# Mutating a nanobody against bacterial acylphosphatase

The target was a bacterial acylphosphatase: MTRRARVAADHRPEAVPNSTDEKNLSVPVRAYRVTGRVQGVGFRWFTSRAAKELGVSGTVYNHSDGSVRVHARGALALLDQLETIIARGPVAGKVEAVERVEPSQTVKADGFRIQRTP

The starting nanobody, numbered sequentially along the chain, was: QVQLVESGGGLVQAGDSLTLSCAASGRTSSIKYVGWFRQHPGKEREFVASILASFGATYYADSVKGRFTISRDDVKNMVYLQMNSLKPEDTAVYYCAATTRPISTLSPDEFDYWGQGTQVTVSS

Co-folded model of the target and the binder:
């Protein structure tokens, strides 16, 4: 069994797009507000590791309201998986809610990083 | 570097269940994703289900969600596809596939290692 050439296939379900993904198509971005016991429990490292394993780009940071904020860019299937993982959270924490919110920053396809507090 | 062997295919009737197995060998600790794909006669391979090795997250194509379950046994280096409520539309060659790198999509081109395939035929 050998490697195959890359073909991207990532489309929004609300449109009826071509099933073949093209490089210039809009790549989905989601933002999350994660609440609960989520700061100081390794949540940002947990999220960063999951995103890197999935190949999802974006950022995670602590917010002054006590939540963790996530911006994620990638195929919808990968974002769905990331959302499931962050809803479970690290052992030391307790996620009470994962809320989809409007993105507050542009997300580039340049990997996933822990963002410093502004 | 990674070898995959599928088994468990066969001929069944609509409504039946079937479990496919995928045995992995070689550098199995490097596997990041295992997926099942299928190929209908005259068509390209399509995604069925995947499992992320490090976090155990699963994902399913809409056409099989609720009927199929992917799981793994790390001790035996096995990945399973439990297929319930089979329909004639599920008739295909089923392939186990794996990758050792991050992927940007769940397309077949993102997976580097493939089994030989196992035929599943569902008669009405």
């Amino acid at each position: 069994m050998t490697r195959r050439a890359r073909v991207a296939a990532d489309h929004r379900p609300e449109a009826v797009p071509n099933s073949t993904d093209e490089k210039n198509l809009s790549v989905p971005v989601r933002a999350y507000r994660v609440t609960g016991r989520v700061q100081g429990v390794g949540f940002r490292w947990f999220t960063s590791r999951a995103a890197k394993e999935l190949g999802v780009s974006g950022t995670v940071y602590n917010h002054s309201d006590g939540s963790v904020r996530v911006h994620a860019r990638g195929a919808l299937a990968l974002l769905d998986q990331l959302e499931t993982i962050i809803a479970r959270g690290p052992v030391a924490g307790k996620v009470e809610a994962v809320e989809r919110v409007e993105p507050s920053q542009t997300v580039k396809a340049d990997g996933f990083r822990i963002q410093r507090t502004p | 570097q990674v070898q995959l062997v599928e088994s468990g295919g066969g001929l069944v009737q609509a409504g039946d269940s079937l479990t496919l197995s995928c045995a992995a060998s070689g550098r199995t600790s490097s596997i990041k994703y295992v997926g099942w794909f299928r190929q209908h006669p005259g068509k390209e391979r399509e995604f069925v289900a995947s499992i992320l090795a490090s976090f155990g997250a699963t994902y399913y194509a809409d056409s099989v969600k609720g009927r199929f379950t992917i799981s793994r046994d790390d001790v035996k280096n096995m990945v399973y596809l439990q297929m319930n409520s089979l329909k004639p539309e599920d008739t295909a060659v089923y392939y186990c596939a794996a990758t050792t790198r991050p992927i940007s999509t769940l397309s077949p081109d993102e997976f580097d290692y493939w089994g030989q395939g196992t035929q599943v035929t569902v008669s009405s």

All structures and binding effects here were predicted by computation, and none was measured in a lab.

1. Y33F/S104N changed CDR1 and CDR3 of the binder. Y33 had rested against target L54 and hydrogen-bonded to target Q81, while S104 only grazed target A75 and L78. The verdict was reduced predicted binding, so the starting design remained the baseline. The candidate could not be placed reliably on the target. Phenylalanine lacks tyrosine's hydroxyl, so losing the Q81 bond was a plausible cause, though S104N may have contributed.

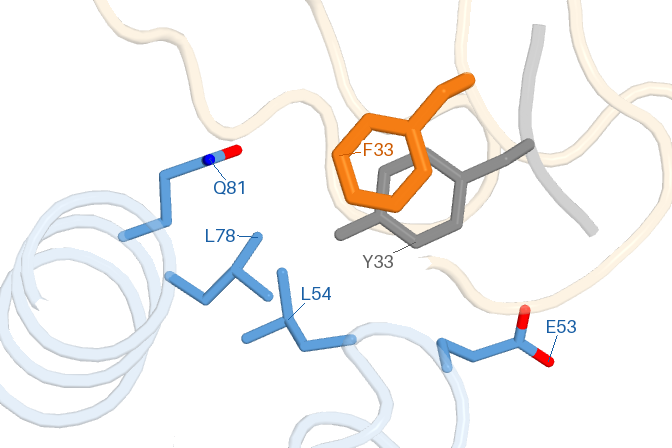
Y33F is shown with the old side chain in gray, the new one in orange, and target E53, L54, L78 and Q81 in blue. Only one of the repeated predictions is pictured each time, with dashes for its possible hydrogen bonds; the description keeps to bonds found in a majority of the models.

2. Y33V/D109W replaced the same tyrosine along with a CDR3 aspartate that had no stable contact. The modelled interface was much less stable, and no dependable pose emerged. Valine is short and has no polar group to offer target Q81, but its effect could not be separated from that of the bulky tryptophan.

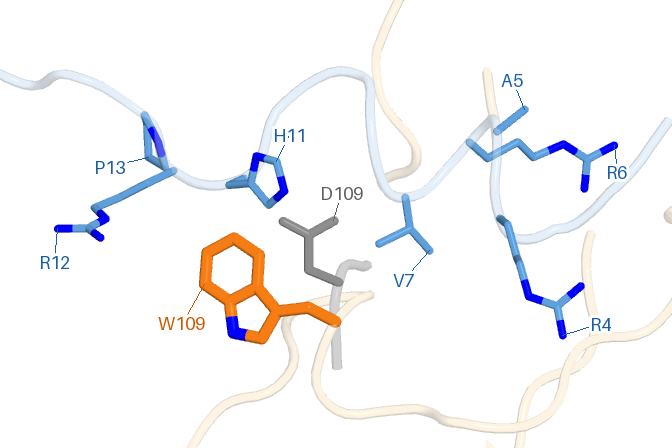
D109W is shown with target R4, R6, H11 and R12 among the residues drawn.

3. L52F/F111N altered a CDR2 leucine that lay against target E53 and L54, and a CDR3 phenylalanine with no lasting contact. Predicted binding was greatly diminished, and the pose was uncertain. A rigid ring may have fitted the leucine's space poorly, or removing F111 may have unsettled CDR3.

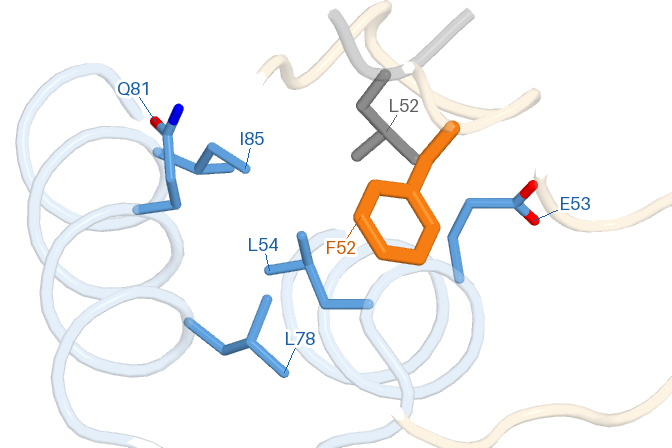
L52F is shown with target E53, L54, L78, Q81 and I85.

4. Y33R/A53V exchanged the tyrosine that met target L54 and Q81, plus a CDR2 alanine without a regular partner. The predicted consequence for complex formation was a large gain, and this candidate became the baseline. R33 kept the Q81 hydrogen bond but gave up the L54 packing, the pose shifted, and binder S54 stopped packing against target E53. V53 made no stable contact. Arginine's long, flexible donor may have let the binder settle better, although the contacts alone did not explain the gain.

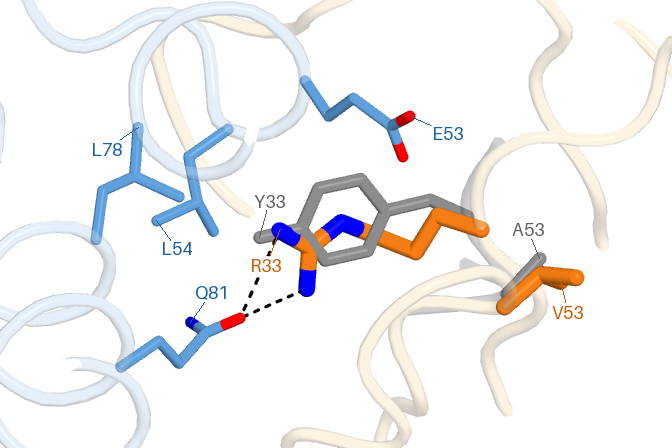
Y33R/A53V is shown with target E53, L54, L78 and Q81.

5. T58Y/S107V changed a CDR2 threonine that brushed target Q81 and a CDR3 serine with no persistent contact. The verdict was sharply reduced predicted binding. Y58 still only brushed Q81, V107 found no partner, and binder Y59 gained a hydrogen bond to target D80 relative to the baseline. Nothing in those contacts accounted for the loss.

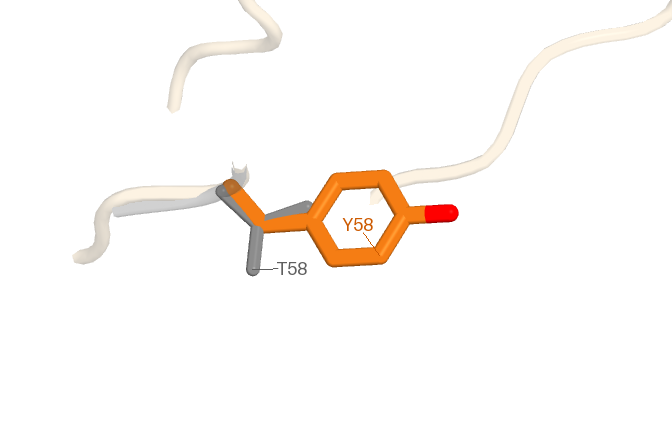
T58Y is shown with no target residue near enough to be drawn.

6. K32N/P102N put asparagines into CDR1 and CDR3. In the baseline, K32 only skimmed target E53, and P102 lightly touched target K52 through G55. The computed interface was far less stable. N32 and N102 hydrogen-bonded to the backbones of target E53 and K52, respectively, and N102 packed against E53, but binder L106 lost its packing on target A77. The new bonds perhaps could not repay the loss of that packing, a positive charge and proline's rigidity.

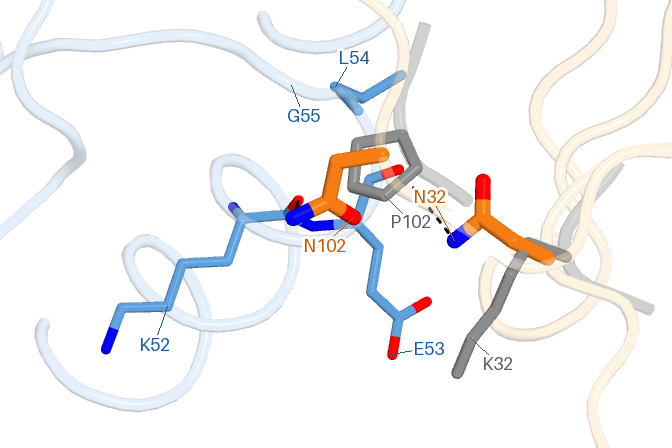
K32N/P102N is shown with target K52, E53, L54 and G55.

7. I103V/T105N lay within CDR3, where I103 had made glancing contact with target L54, G55 and L78, and T105 had no steady partner. Predicted binding was enhanced, and both mutations joined the baseline. V103 packed against target L78, while N105 grazed target A75 and L78. The smaller branched side chain may have seated the loop better on that leucine, but neither mutation was tested alone.

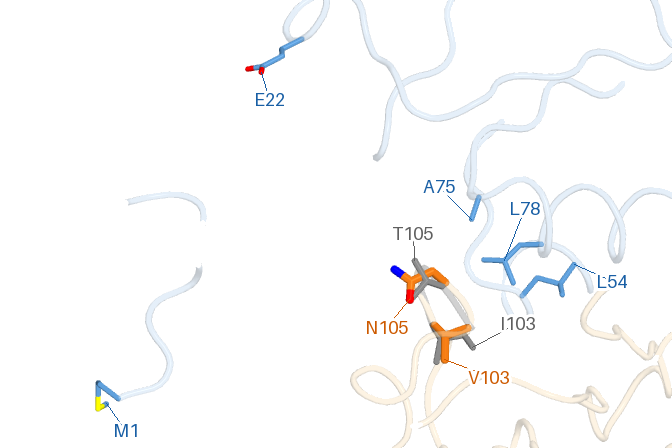
I103V/T105N is shown with target M1, E22, L54, A75 and L78.

8. S50I/S104A removed two binder hydroxyls. S50 in CDR2 had just reached target Q81, and S104 in CDR3 had just reached target A75 and L78. The consequence for complex formation was a large predicted loss, with no trustworthy pose to inspect. Isoleucine may have crowded Q81, or either serine may have helped shape its loop.

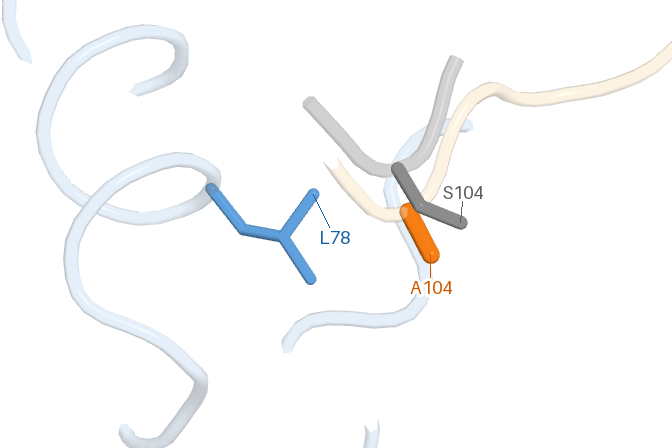
S104A is shown with target L78.

9. V103A/L106F changed two CDR3 residues that sat against target L78 and A77, respectively. The verdict was much weaker predicted binding. A103 lost L78 and only skimmed target L54 and G55. F106 still met A77, but binder Y59 no longer packed against target D80. Alanine was probably too short to cover the leucine, and the larger ring may have disturbed Y59, which shared A77 with it.

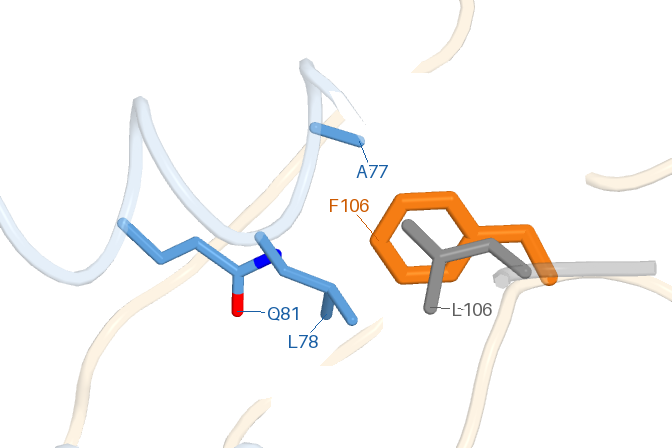
L106F is shown with target A77, L78 and Q81.

10. Y59N/V103L replaced the CDR2 tyrosine lying across target A77, D80 and Q81, and the valine on target L78. The interface was predicted to be far less stable. N59 packed against A77 and Q81 and hydrogen-bonded to both, using the backbone of A77, but it lost D80. Binder A57 added a backbone bond to Q81, while L103 made only faint contacts. Extra hydrogen bonds apparently did not make up for the packing of the ring, the valine or both.

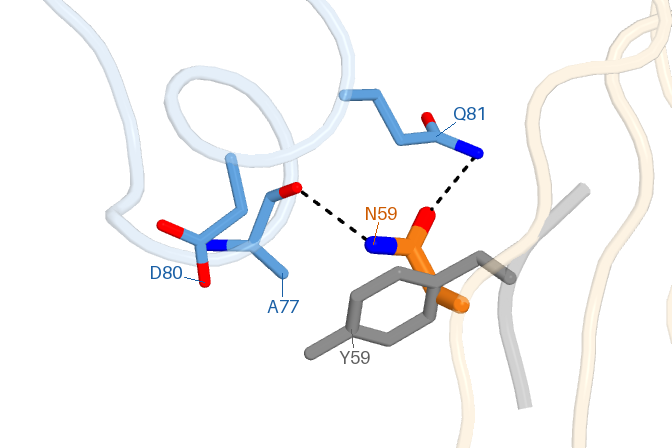
Y59N is shown with target A77, D80 and Q81.

11. R33Q/P102G swapped the arginine bonded to target Q81 and the proline that brushed target K52 through G55. Predicted binding was essentially unaffected, and the baseline was kept. Q33 preserved the Q81 bond, and G102 brushed the same stretch. Binder K32 gained packing on target E53, and the backbones of binder A57 and V103 bonded to target Q81 and the target L54 backbone, respectively. This suggested that hydrogen bonding mattered more than charge at position 33, although the added contacts could have masked a cost.

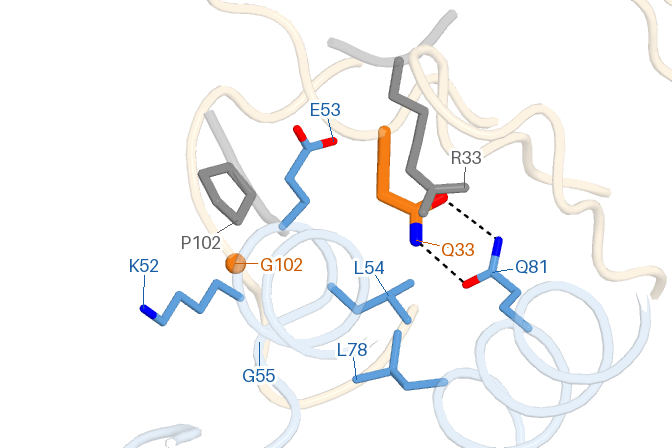
R33Q/P102G is shown with target K52, E53, L54, G55, L78 and Q81.

12. R33L/F55Q/V103S spanned all three CDRs. R33 had bonded to target Q81, V103 had rested on target L78, and F55 had nestled among target F46, R49, A50, E53 and I85. For complex formation, the prediction was a large loss, and no reliable pose was found. Removing a ring from that largely nonpolar helical surface was a likely cause, but so were losing the donor at 33 and the hydrophobic contact at 103.

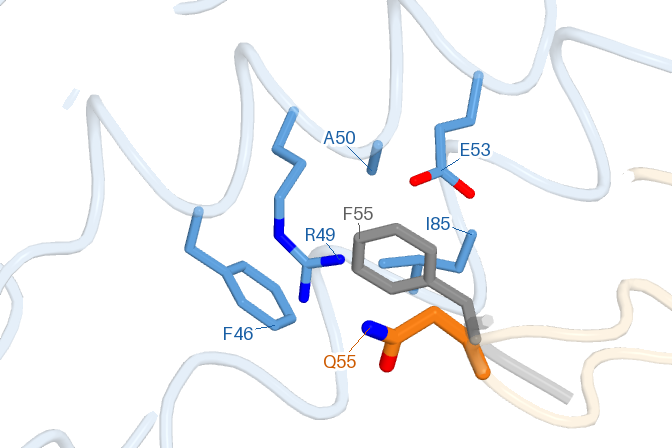
F55Q is shown laid onto the earlier design's pose, with target F46, R49, A50, E53 and I85.

13. V34F/A57V/T99V included a CDR2 alanine that packed against target Q81 and I85. Neither V34 in CDR1 nor T99 in CDR3 had a stable contact. The verdict was improved predicted binding, and all three mutations entered the baseline. V57 kept both partners and also reached target T84. Binder S54 regained packing on target E53 and binder Y59 bonded to target D80, although V103 lost its packing on target L78. Valine plausibly covered more of the helix, while F34 and V99, still without steady contacts, may have helped indirectly.

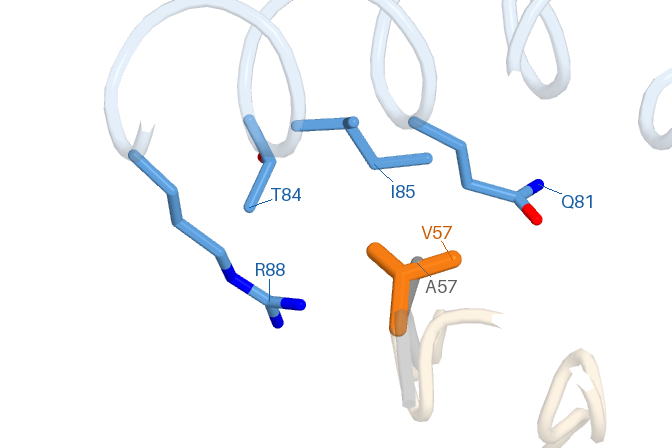
A57V is shown with target Q81, T84, I85 and R88.

14. V57A/N105H changed the valine touching target Q81, T84 and I85, and the asparagine grazing target A75 and L78. The modelled interface was less stable. A57 made a backbone bond to Q81 but lost T84, and binder S54 and Y59 lost their hydrogen bonds to target E53 and D80. H105 stayed peripheral. This strengthened the case for valine at 57 without isolating it.

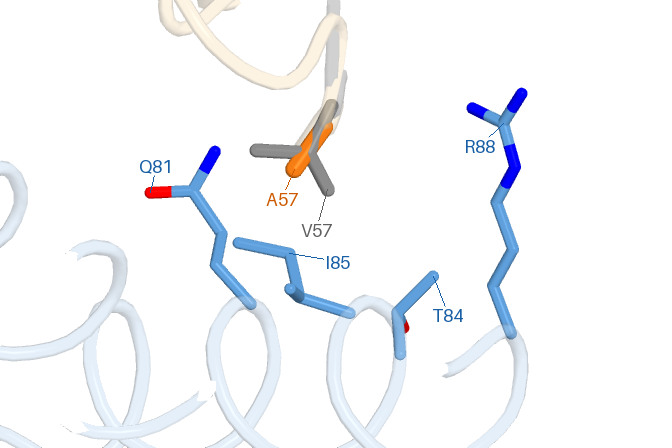
V57A is shown with target Q81, T84, I85 and R88.

15. L52W/F55Y/N105K enlarged three binder residues. L52 had lain against target E53 and L54, and N105 had brushed target A75 and L78. F55 had contacted target F46, R49, A50, E53 and I85, with a backbone bond to target R88. Predicted binding was diminished, so the baseline stood. In a shifted pose, W52 packed against target A50, L54, Q81 and I85 and bonded to E53, against which binder K32 and P102 now packed. Y55 lost F46, R49 and E53, and K105 remained marginal. The tryptophan may have displaced the neighboring ring, or the added hydroxyl may have suited that site poorly.

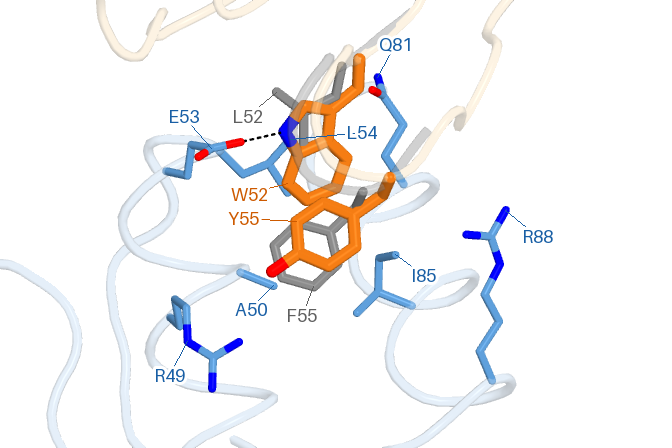
L52W/F55Y is shown with target R49, A50, E53, L54, Q81, I85 and R88.

The best design overall was candidate 13, which carried Y33R/V34F/A53V/A57V/T99V/I103V/T105N. It had a confidently modelled interface and was predicted to bind far better than the start.

Its sequence was: QVQLVESGGGLVQAGDSLTLSCAASGRTSSIKRFGWFRQHPGKEREFVASILVSFGVTYYADSVKGRFTISRDDVKNMVYLQMNSLKPEDTAVYYCAAVTRPVSNLSPDEFDYWGQGTQVTVSS

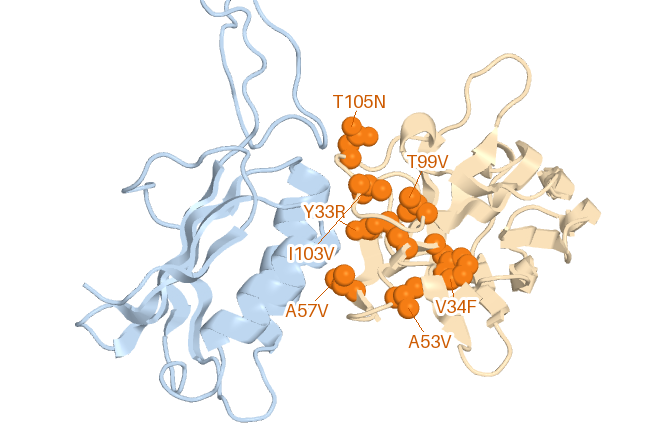
The whole final complex is shown with the target in pale blue, the binder in pale orange, and side chains that differ from the start as orange spheres.

The predictions favored a binder that covered the target's helical surface, around F46 to L54 and A77 to R88, mainly through CDR2. That meant leucine at binder position 52, phenylalanine at 55, a compact hydrophobic valine at 57, and tyrosine at 59 to lie along the helix and bond to target D80. Binder position 33 did best with a flexible hydrogen-bonding partner for target Q81, either arginine or, alongside P102G, glutamine. In the best design, binder K32 formed a salt bridge and binder S54 a hydrogen bond with target E53, while binder L106 covered target A77. Valine was favored at binder position 103, although its packing on target L78 did not persist.

The predictions disfavored candidates with nonpolar residues at binder position 33, aromatics at 52 or 106, or replacements for F55 and Y59, and added hydrogen bonds did not rescue several candidates that had lost packing. Every candidate combined mutations, so these preferences for individual positions remained inferences.